# Mutating a minibinder against an Asgard nucleotidyltransferase domain-containing protein

The target was a nucleotidyltransferase domain-containing protein from the Asgard group.

Target sequence: MDVPGLPQIRQDLEWLCDLSSIQGVLLFGSYVRGEMTLQSDIDVCVIAPDAETPKEKADLLGRIWKRINADKYDVRLFEELPLHMKMNVIREHEILFCDDVPALFEYFYFYRKLWADQAHKQSLSY

Starting binder sequence: MSAEEAFEKIMDLGALIWRWLKENVGPESASEFVTALYKGYFATDPDDYEGLKRFVEEVRAEADRQFGYEKFSEEVRALFEELLQ

Modelled complex:
Amino acid sequence: MDVPGLPQIRQDLEWLCDLSSIQGVLLFGSYVRGEMTLQSDIDVCVIAPDAETPKEKADLLGRIWKRINADKYDVRLFEELPLHMKMNVIREHEILFCDDVPALFEYFYFYRKLWADQAHKQSLSY
Amino acid sequence: MSAEEAFEKIMDLGALIWRWLKENVGPESASEFVTALYKGYFATDPDDYEGLKRFVEEVRAEADRQFGYEKFSEEVRALFEELLQ
């Protein structure tokens, strides 16, 4: 199979760790679910809460885009994902890089709580 | 116990286990175990206390199998017992 394993993906993407605003790099989507086809891109989620302004986000994505192999990797910024996609990432991911896992999940808790509040509407219970 | 109290205890548990594993086993084991703990917790229903207790029992059993439960600090073991009360 031509789908790369985690060691190769880590090798391809380790340079992301040199970018100061990134707190985590996760895989998500079909790769993590074991549903990749030969034509699928690998979904990568970058966690960067310290890139707060639109300019900071654009600068970060621009630096990533200049170096990433876009034929293989589809990079998304977690902070720009719609809530349901944020929750998909939180539920089903592989960590490529993260220095402080408890801090990452403390950050994720805000979105889990927001999602749970919306899911408690009568039509969405159960 | 409220959902917020449970969250705080689970986060504390994860942080203590993570620190202990980093210092005594290694950062890769710490990351792997604690990521699975938090992902598992986030998959529980925040209003289902029985489900949370079953989850915590599973985490304790896995910690014991991989590392030896009695080797963890008193603080870690106390939090497990508190969550299982």

All structures and binding effects described here were computed, and only experiments could confirm them.

## Round 1: Y38R and F42Y

Both mutations lay in the binder's second helix. Y38 rested against target V101, P102 and F105, while F42 contacted target I90, F105, F108, Y109 and R112 and hydrogen bonded to R112 through its backbone.

Predicted binding was far weaker, and the parent sequence was retained. The variant could not be placed reliably on the target. Arginine probably suited the nonpolar patch poorly, although the mutations were not tested separately.

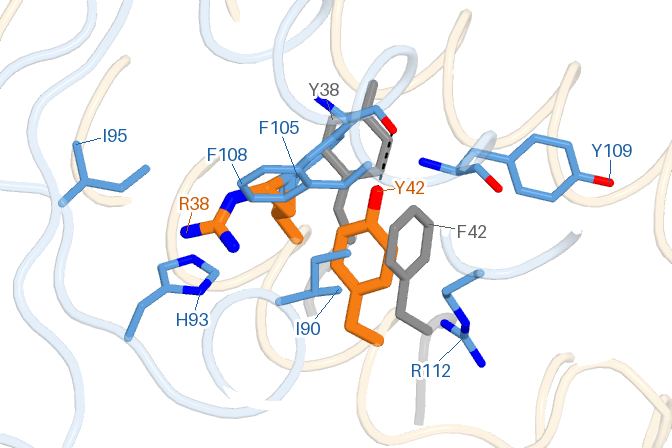
Binder Y38R and F42Y near target I90, F105, F108, Y109 and R112, with old side chains gray, new ones orange and target residues blue. Throughout, dashed lines are the polar contacts of just the one model drawn; only those that persist from model to model count as bonds in the text.

## Round 2: T35I

Binder T35, also in the second helix, lay against target I95 and F105.

The modelled interface improved, and T35I entered the parent sequence. Isoleucine contacted target I95 and V101 in place of I95 and F105, and binder V34 also reached V101. Exchanging a hydroxyl for more hydrocarbon, while keeping a branched shape, probably suited these aliphatic neighbors.

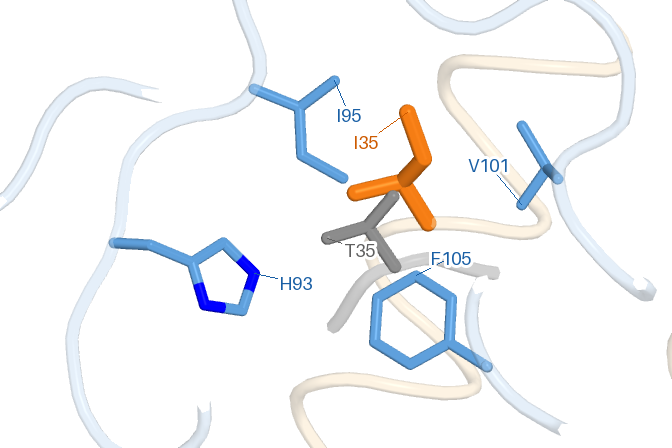
Binder T35I with target H93, I95, V101 and F105.

## Round 3: W18L and Y38F

W18, in the binder's first helix, covered target D100, V101 and P102. Binder Y38 adjoined it on target V101, P102 and F105.

The pair was predicted to impair binding severely and was discarded. F38 kept the tyrosine's partners, but L18 made no lasting contact, and binder A15 and V34 lost target P102 and V101, respectively. New interactions from binder K39 to target E94 and binder Y41 to target R112 did not compensate. Leucine may have been too small, though the missing tyrosine hydroxyl could also have mattered.

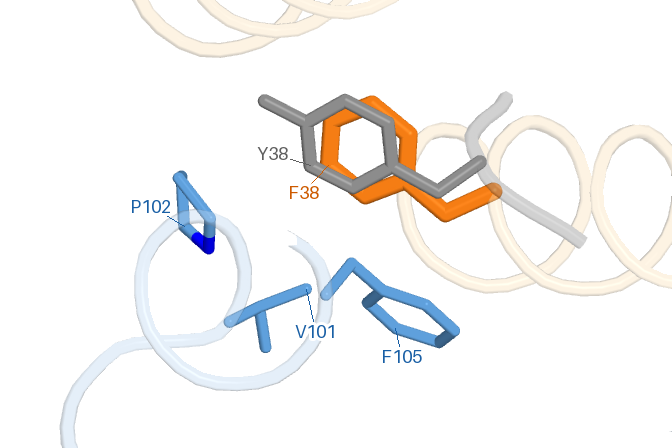
Binder Y38F with target V101, P102 and F105.

## Round 4: F7K and F42Q

Binder F7, in the first helix, leaned on target Y109, and binder F42 sat among target I90, F105, F108, Y109 and R112.

The modelled interface deteriorated sharply, leaving the parent sequence unchanged. No dependable binding arrangement emerged. Replacing both rings with flexible polar chains presumably removed too much nonpolar surface.

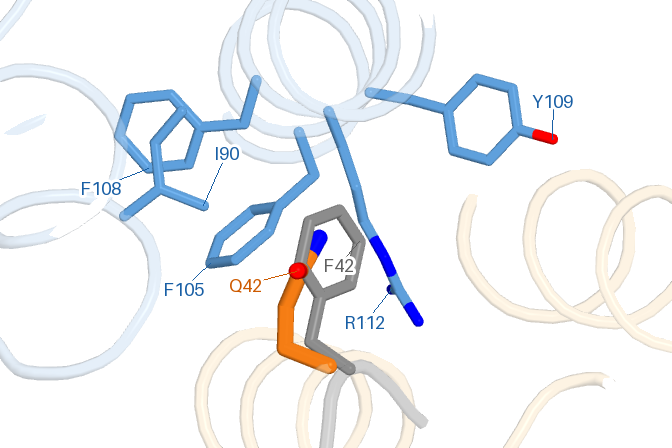
Binder F42Q, overlaid on the earlier design's pose, with target I90, F105, F108, Y109 and R112.

## Round 5: V34A and E82L

V34, in the binder's second helix, touched target V101. E82, in its fourth helix, had no consistent partner on the target.

Predicted binding was stronger, so both mutations were carried forward. A34 still touched V101, and L82 remained out of contact. Alanine generally favors helices more than valine does, but the contacts explained neither the gain nor which mutation supplied it.

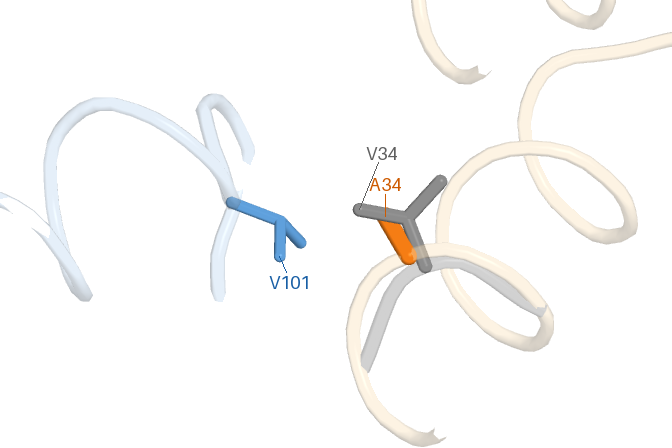
Binder V34A beside target V101.

## Round 6: F7L and F42V

Here aliphatic side chains replaced binder F7, which contacted target Y109, and binder F42, which spanned target I90, F105, F108, Y109 and R112.

These mutations were predicted to impair binding and were not kept. L7 only grazed target Y109 and R112, while V42 retained just I90 and F105. Binder K39 also lost target F105, although binder M11 gained Y109 and binder Y41 and T44 formed backbone hydrogen bonds to R112. Nonpolar character alone seemed insufficient without the reach of the rings.

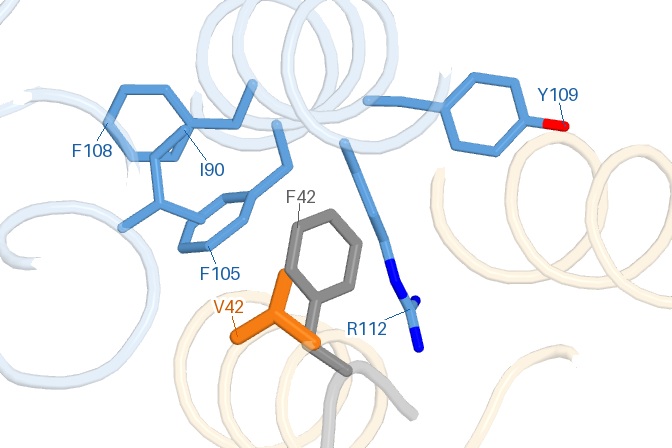
Binder F42V with target I90, F105, F108, Y109 and R112.

## Round 7: E57R

This mutation reversed the charge of E57, in the binder's third helix, which made no sustained contact with the target.

Predicted binding was essentially unchanged, and the parent sequence stood. R57 found no partner either, so the position was probably too remote for its charge to matter.

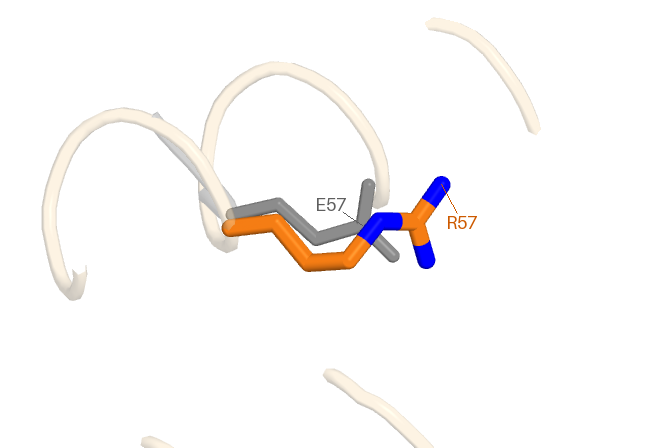
Binder E57R, with no target residue near enough to be drawn.

## Round 8: F7W

Tryptophan offered a larger ring system where binder F7 met target Y109.

The modelled interface held steady, and the mutation was not adopted. W7 contacted the same tyrosine and nothing more, suggesting that the extra bulk was accommodated but unused.

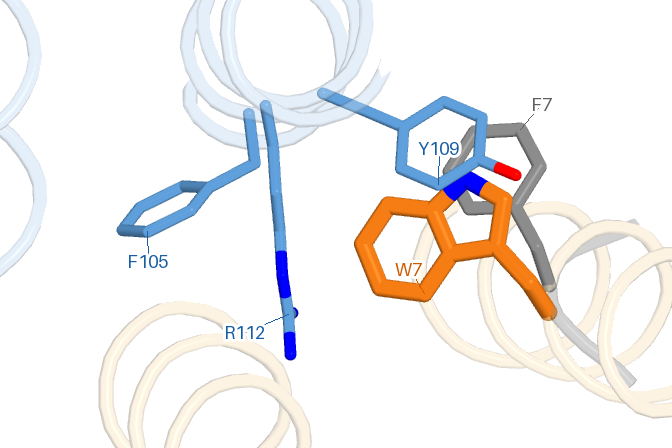
Binder F7W with target F105, Y109 and R112.

## Round 9: Y41L and T44I

Binder Y41, in the second helix, and T44, in the following loop, each only brushed target R112.

Together the mutations were predicted to improve binding, and both joined the parent sequence. L41 remained marginal, while I44 hydrogen bonded to R112 through its backbone. Binder F7 gained contact with R112, and binder E8 both touched and hydrogen bonded to target Y109, although the salt bridge from binder E4 to target K113 disappeared. The benefit may have come indirectly, from a small resettling of this end of the interface.

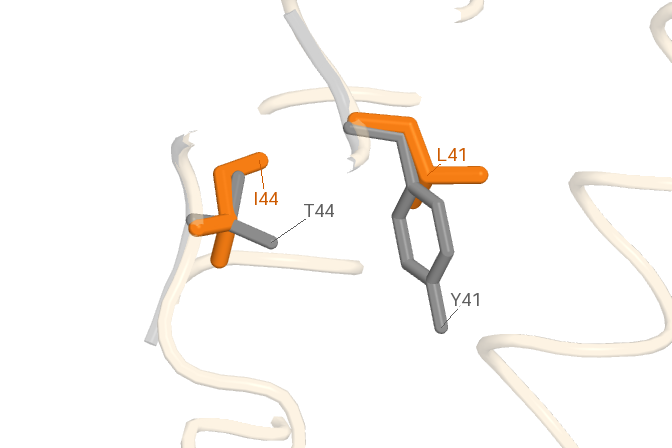
Binder Y41L and T44I, with no target residue close enough to appear.

## Round 10: Y38H and I44F

Binder Y38 covered target V101, P102 and F105, and the backbone of binder I44 bonded to target R112.

Predicted binding stayed about level, so neither mutation was kept. H38 lost V101 but retained P102 and F105, and F44 preserved the backbone bond. A smaller flat ring apparently could do most of the tyrosine's work.

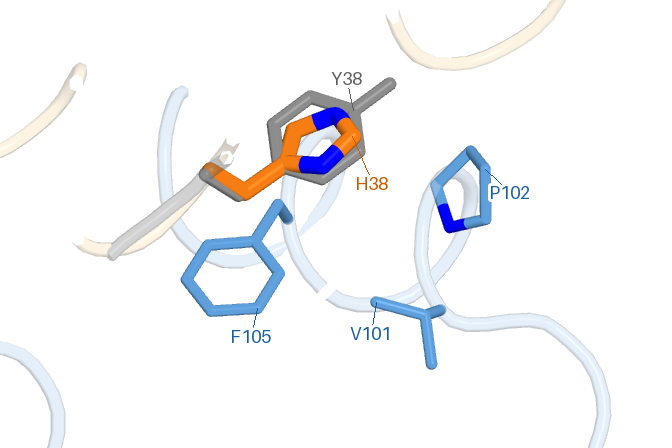
Binder Y38H with target V101, P102 and F105.

## Round 11: S31D and A34V

In the binder's second helix, S31 skimmed target C98 and V101, and A34 rested against V101.

The modelled interface neither improved nor deteriorated appreciably, and the parent sequence remained. D31 made fuller contact with V101, whereas the restored V34 scarcely reached it, and binder K39 lost target F105. Small gains and losses may have cancelled.

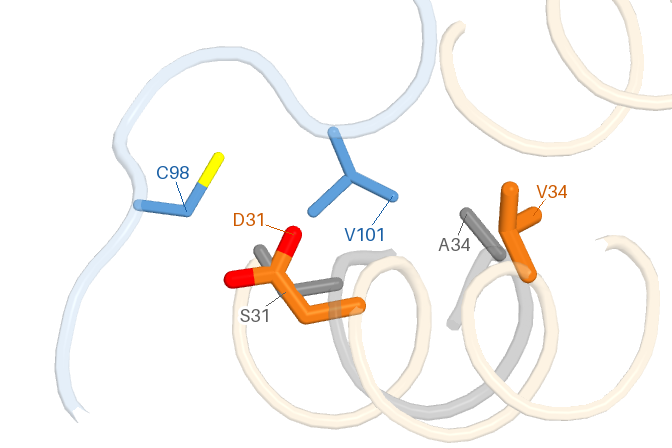
Binder S31D and A34V with target C98 and V101.

## Round 12: F7Q and F42Y

Binder F7 now contacted target Y109 and R112. Binder F42 still lay among target I90, F105, F108, Y109 and R112.

Little change in binding was predicted, and the pair was set aside. Q7 stayed against Y109 and hydrogen bonded to R112. Y42 kept most of the ring's packing and hydrogen bonded to the backbone of F105 and Y109, though its own backbone bond to R112 was gone. Binder E4 regained its salt bridge to target K113, while binder P46 lost R112. Tolerance of tyrosine here pointed toward Y38R as the likelier problem in round 1, albeit in a different background.

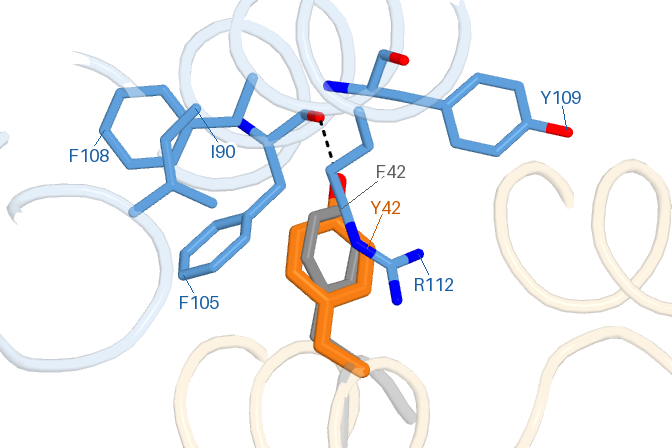
Binder F42Y with target I90, F105, F108, Y109 and R112.

## Round 13: D12Y

Binder D12, in the first helix, sat near target E106, bringing two negative charges together.

Predicted binding was about the same, so D12 stayed. Tyrosine removed the like-charge pairing but formed no stable contact, and binder K39 lost its packing against target H93. Any repulsion may have been mild, or its relief offset by that loss.

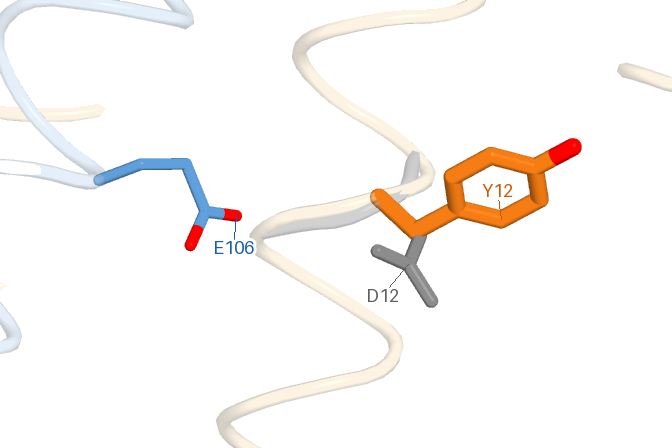
Binder D12Y near target E106.

## Round 14: W18F and L41I

Binder W18 lay over target D100 and P102, while binder L41 lightly touched target R112.

The modelled interface was comparable to that of the parent sequence, which was retained. F18 lost D100 but held P102, and I41 remained peripheral. Set beside round 3, this suggested that a ring reaching the proline mattered more than tryptophan itself.

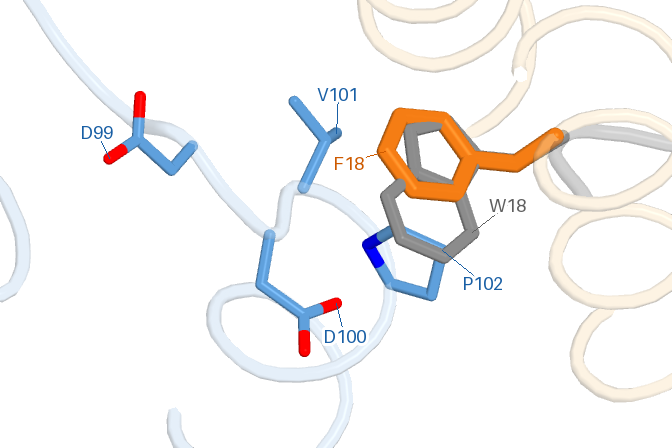
Binder W18F with target D99, D100, V101 and P102.

## Round 15: E4D and F42K

E4, early in the binder's first helix, made only glancing contact with target Y109. Binder F42 occupied the site formed by target I90, F105, F108, Y109 and R112.

Predicted binding was much weaker, and the variant was dropped. The binder shifted, D4 had no lasting partner, and K42 left the site to touch and hydrogen bond to target H93. Binder K39 lost its packing against target H93 and F105, and binder P46 lost R112. A positive charge probably fitted badly among nonpolar residues and beside an arginine, although E4D may have contributed.

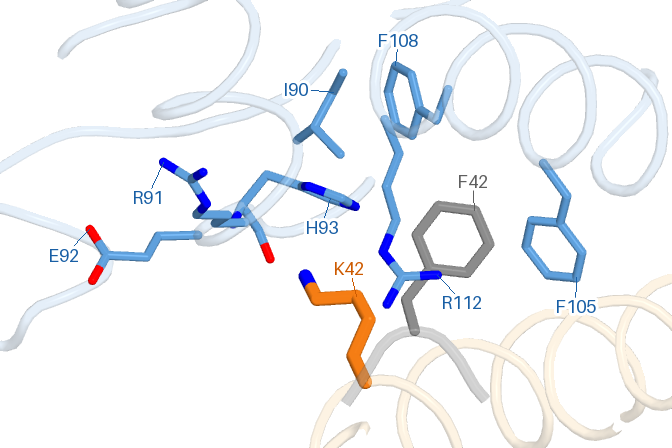
Binder F42K with target I90, R91, E92, H93, F105, F108 and R112.

## Round 16: P46R

Binder P46, in the loop after the second helix, rested against target R112.

The mutation was predicted to leave binding largely unaffected and was not taken forward. R46 contacted target A116 instead, apparently trading one peripheral contact for another.

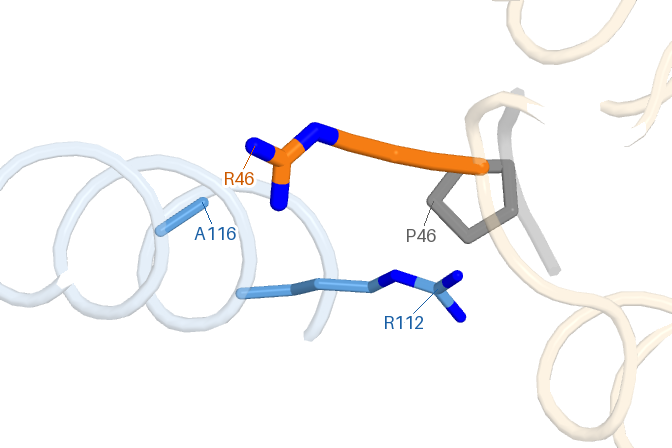
Binder P46R with target R112 and A116.

## Round 17: I44T

This mutation restored the original threonine in place of binder I44, whose backbone bonded to target R112.

Predicted binding hardly moved, and the parent sequence kept I44. T44 only brushed R112, without the hydrogen bond, and binder P46 lost that contact. Isoleucine therefore seemed dispensable, suggesting that Y41L supplied much of the gain in round 9.

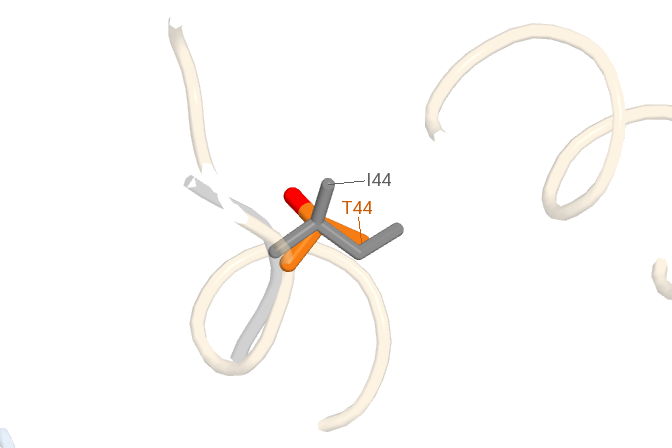
Binder I44T, with no target residue within drawing range.

## The resulting design

The best design arose in round 9 and carried V34A, T35I, Y41L, T44I and E82L. Its predicted binding was far stronger than that of the starting binder, and its interface was modelled with confidence.

Final binder sequence: MSAEEAFEKIMDLGALIWRWLKENVGPESASEFAIALYKGLFAIDPDDYEGLKRFVEEVRAEADRQFGYEKFSEEVRALFELLLQ

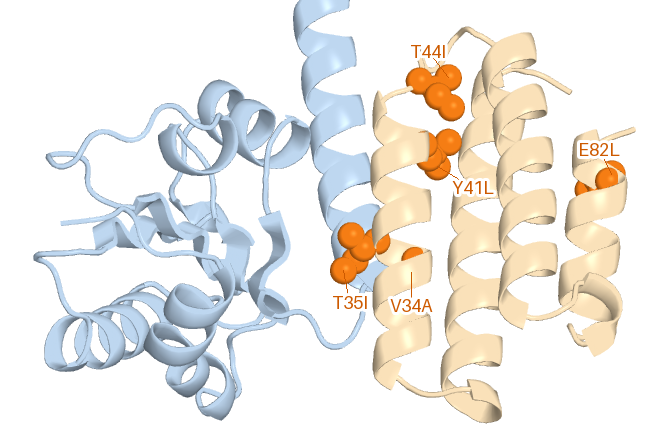
The whole final complex, with the target pale blue, the binder pale orange and side chains that differ from the start as orange spheres.

## What the predictions favor

The predictions favored an aromatic ring at binder position 42, either phenylalanine or tyrosine, against target I90, F105, F108, Y109 and R112. They also favored rings at binder positions 18 and 38, around target P102, and isoleucine at position 35, against target I95 and V101. Binder M11, A15 and A34 supplied further nonpolar contact, while binder E8 and K39 hydrogen bonded to target Y109 and the backbone of H93. Neither these supporting contacts nor their chemistry was tested in isolation.

The edges allowed more freedom. Binder position 7 accepted tryptophan, or glutamine alongside Y42, position 41 did well with leucine or isoleucine, and positions 12, 44, 46 and 57 tolerated the changes tried. The predictions disfavored variants with a charge at position 38, a small, charged or flexible polar side chain at 42, or leucine at 18. Each of those came with a second mutation, so the firmest guidance was to preserve the central aromatic group and extend nonpolar packing beside it.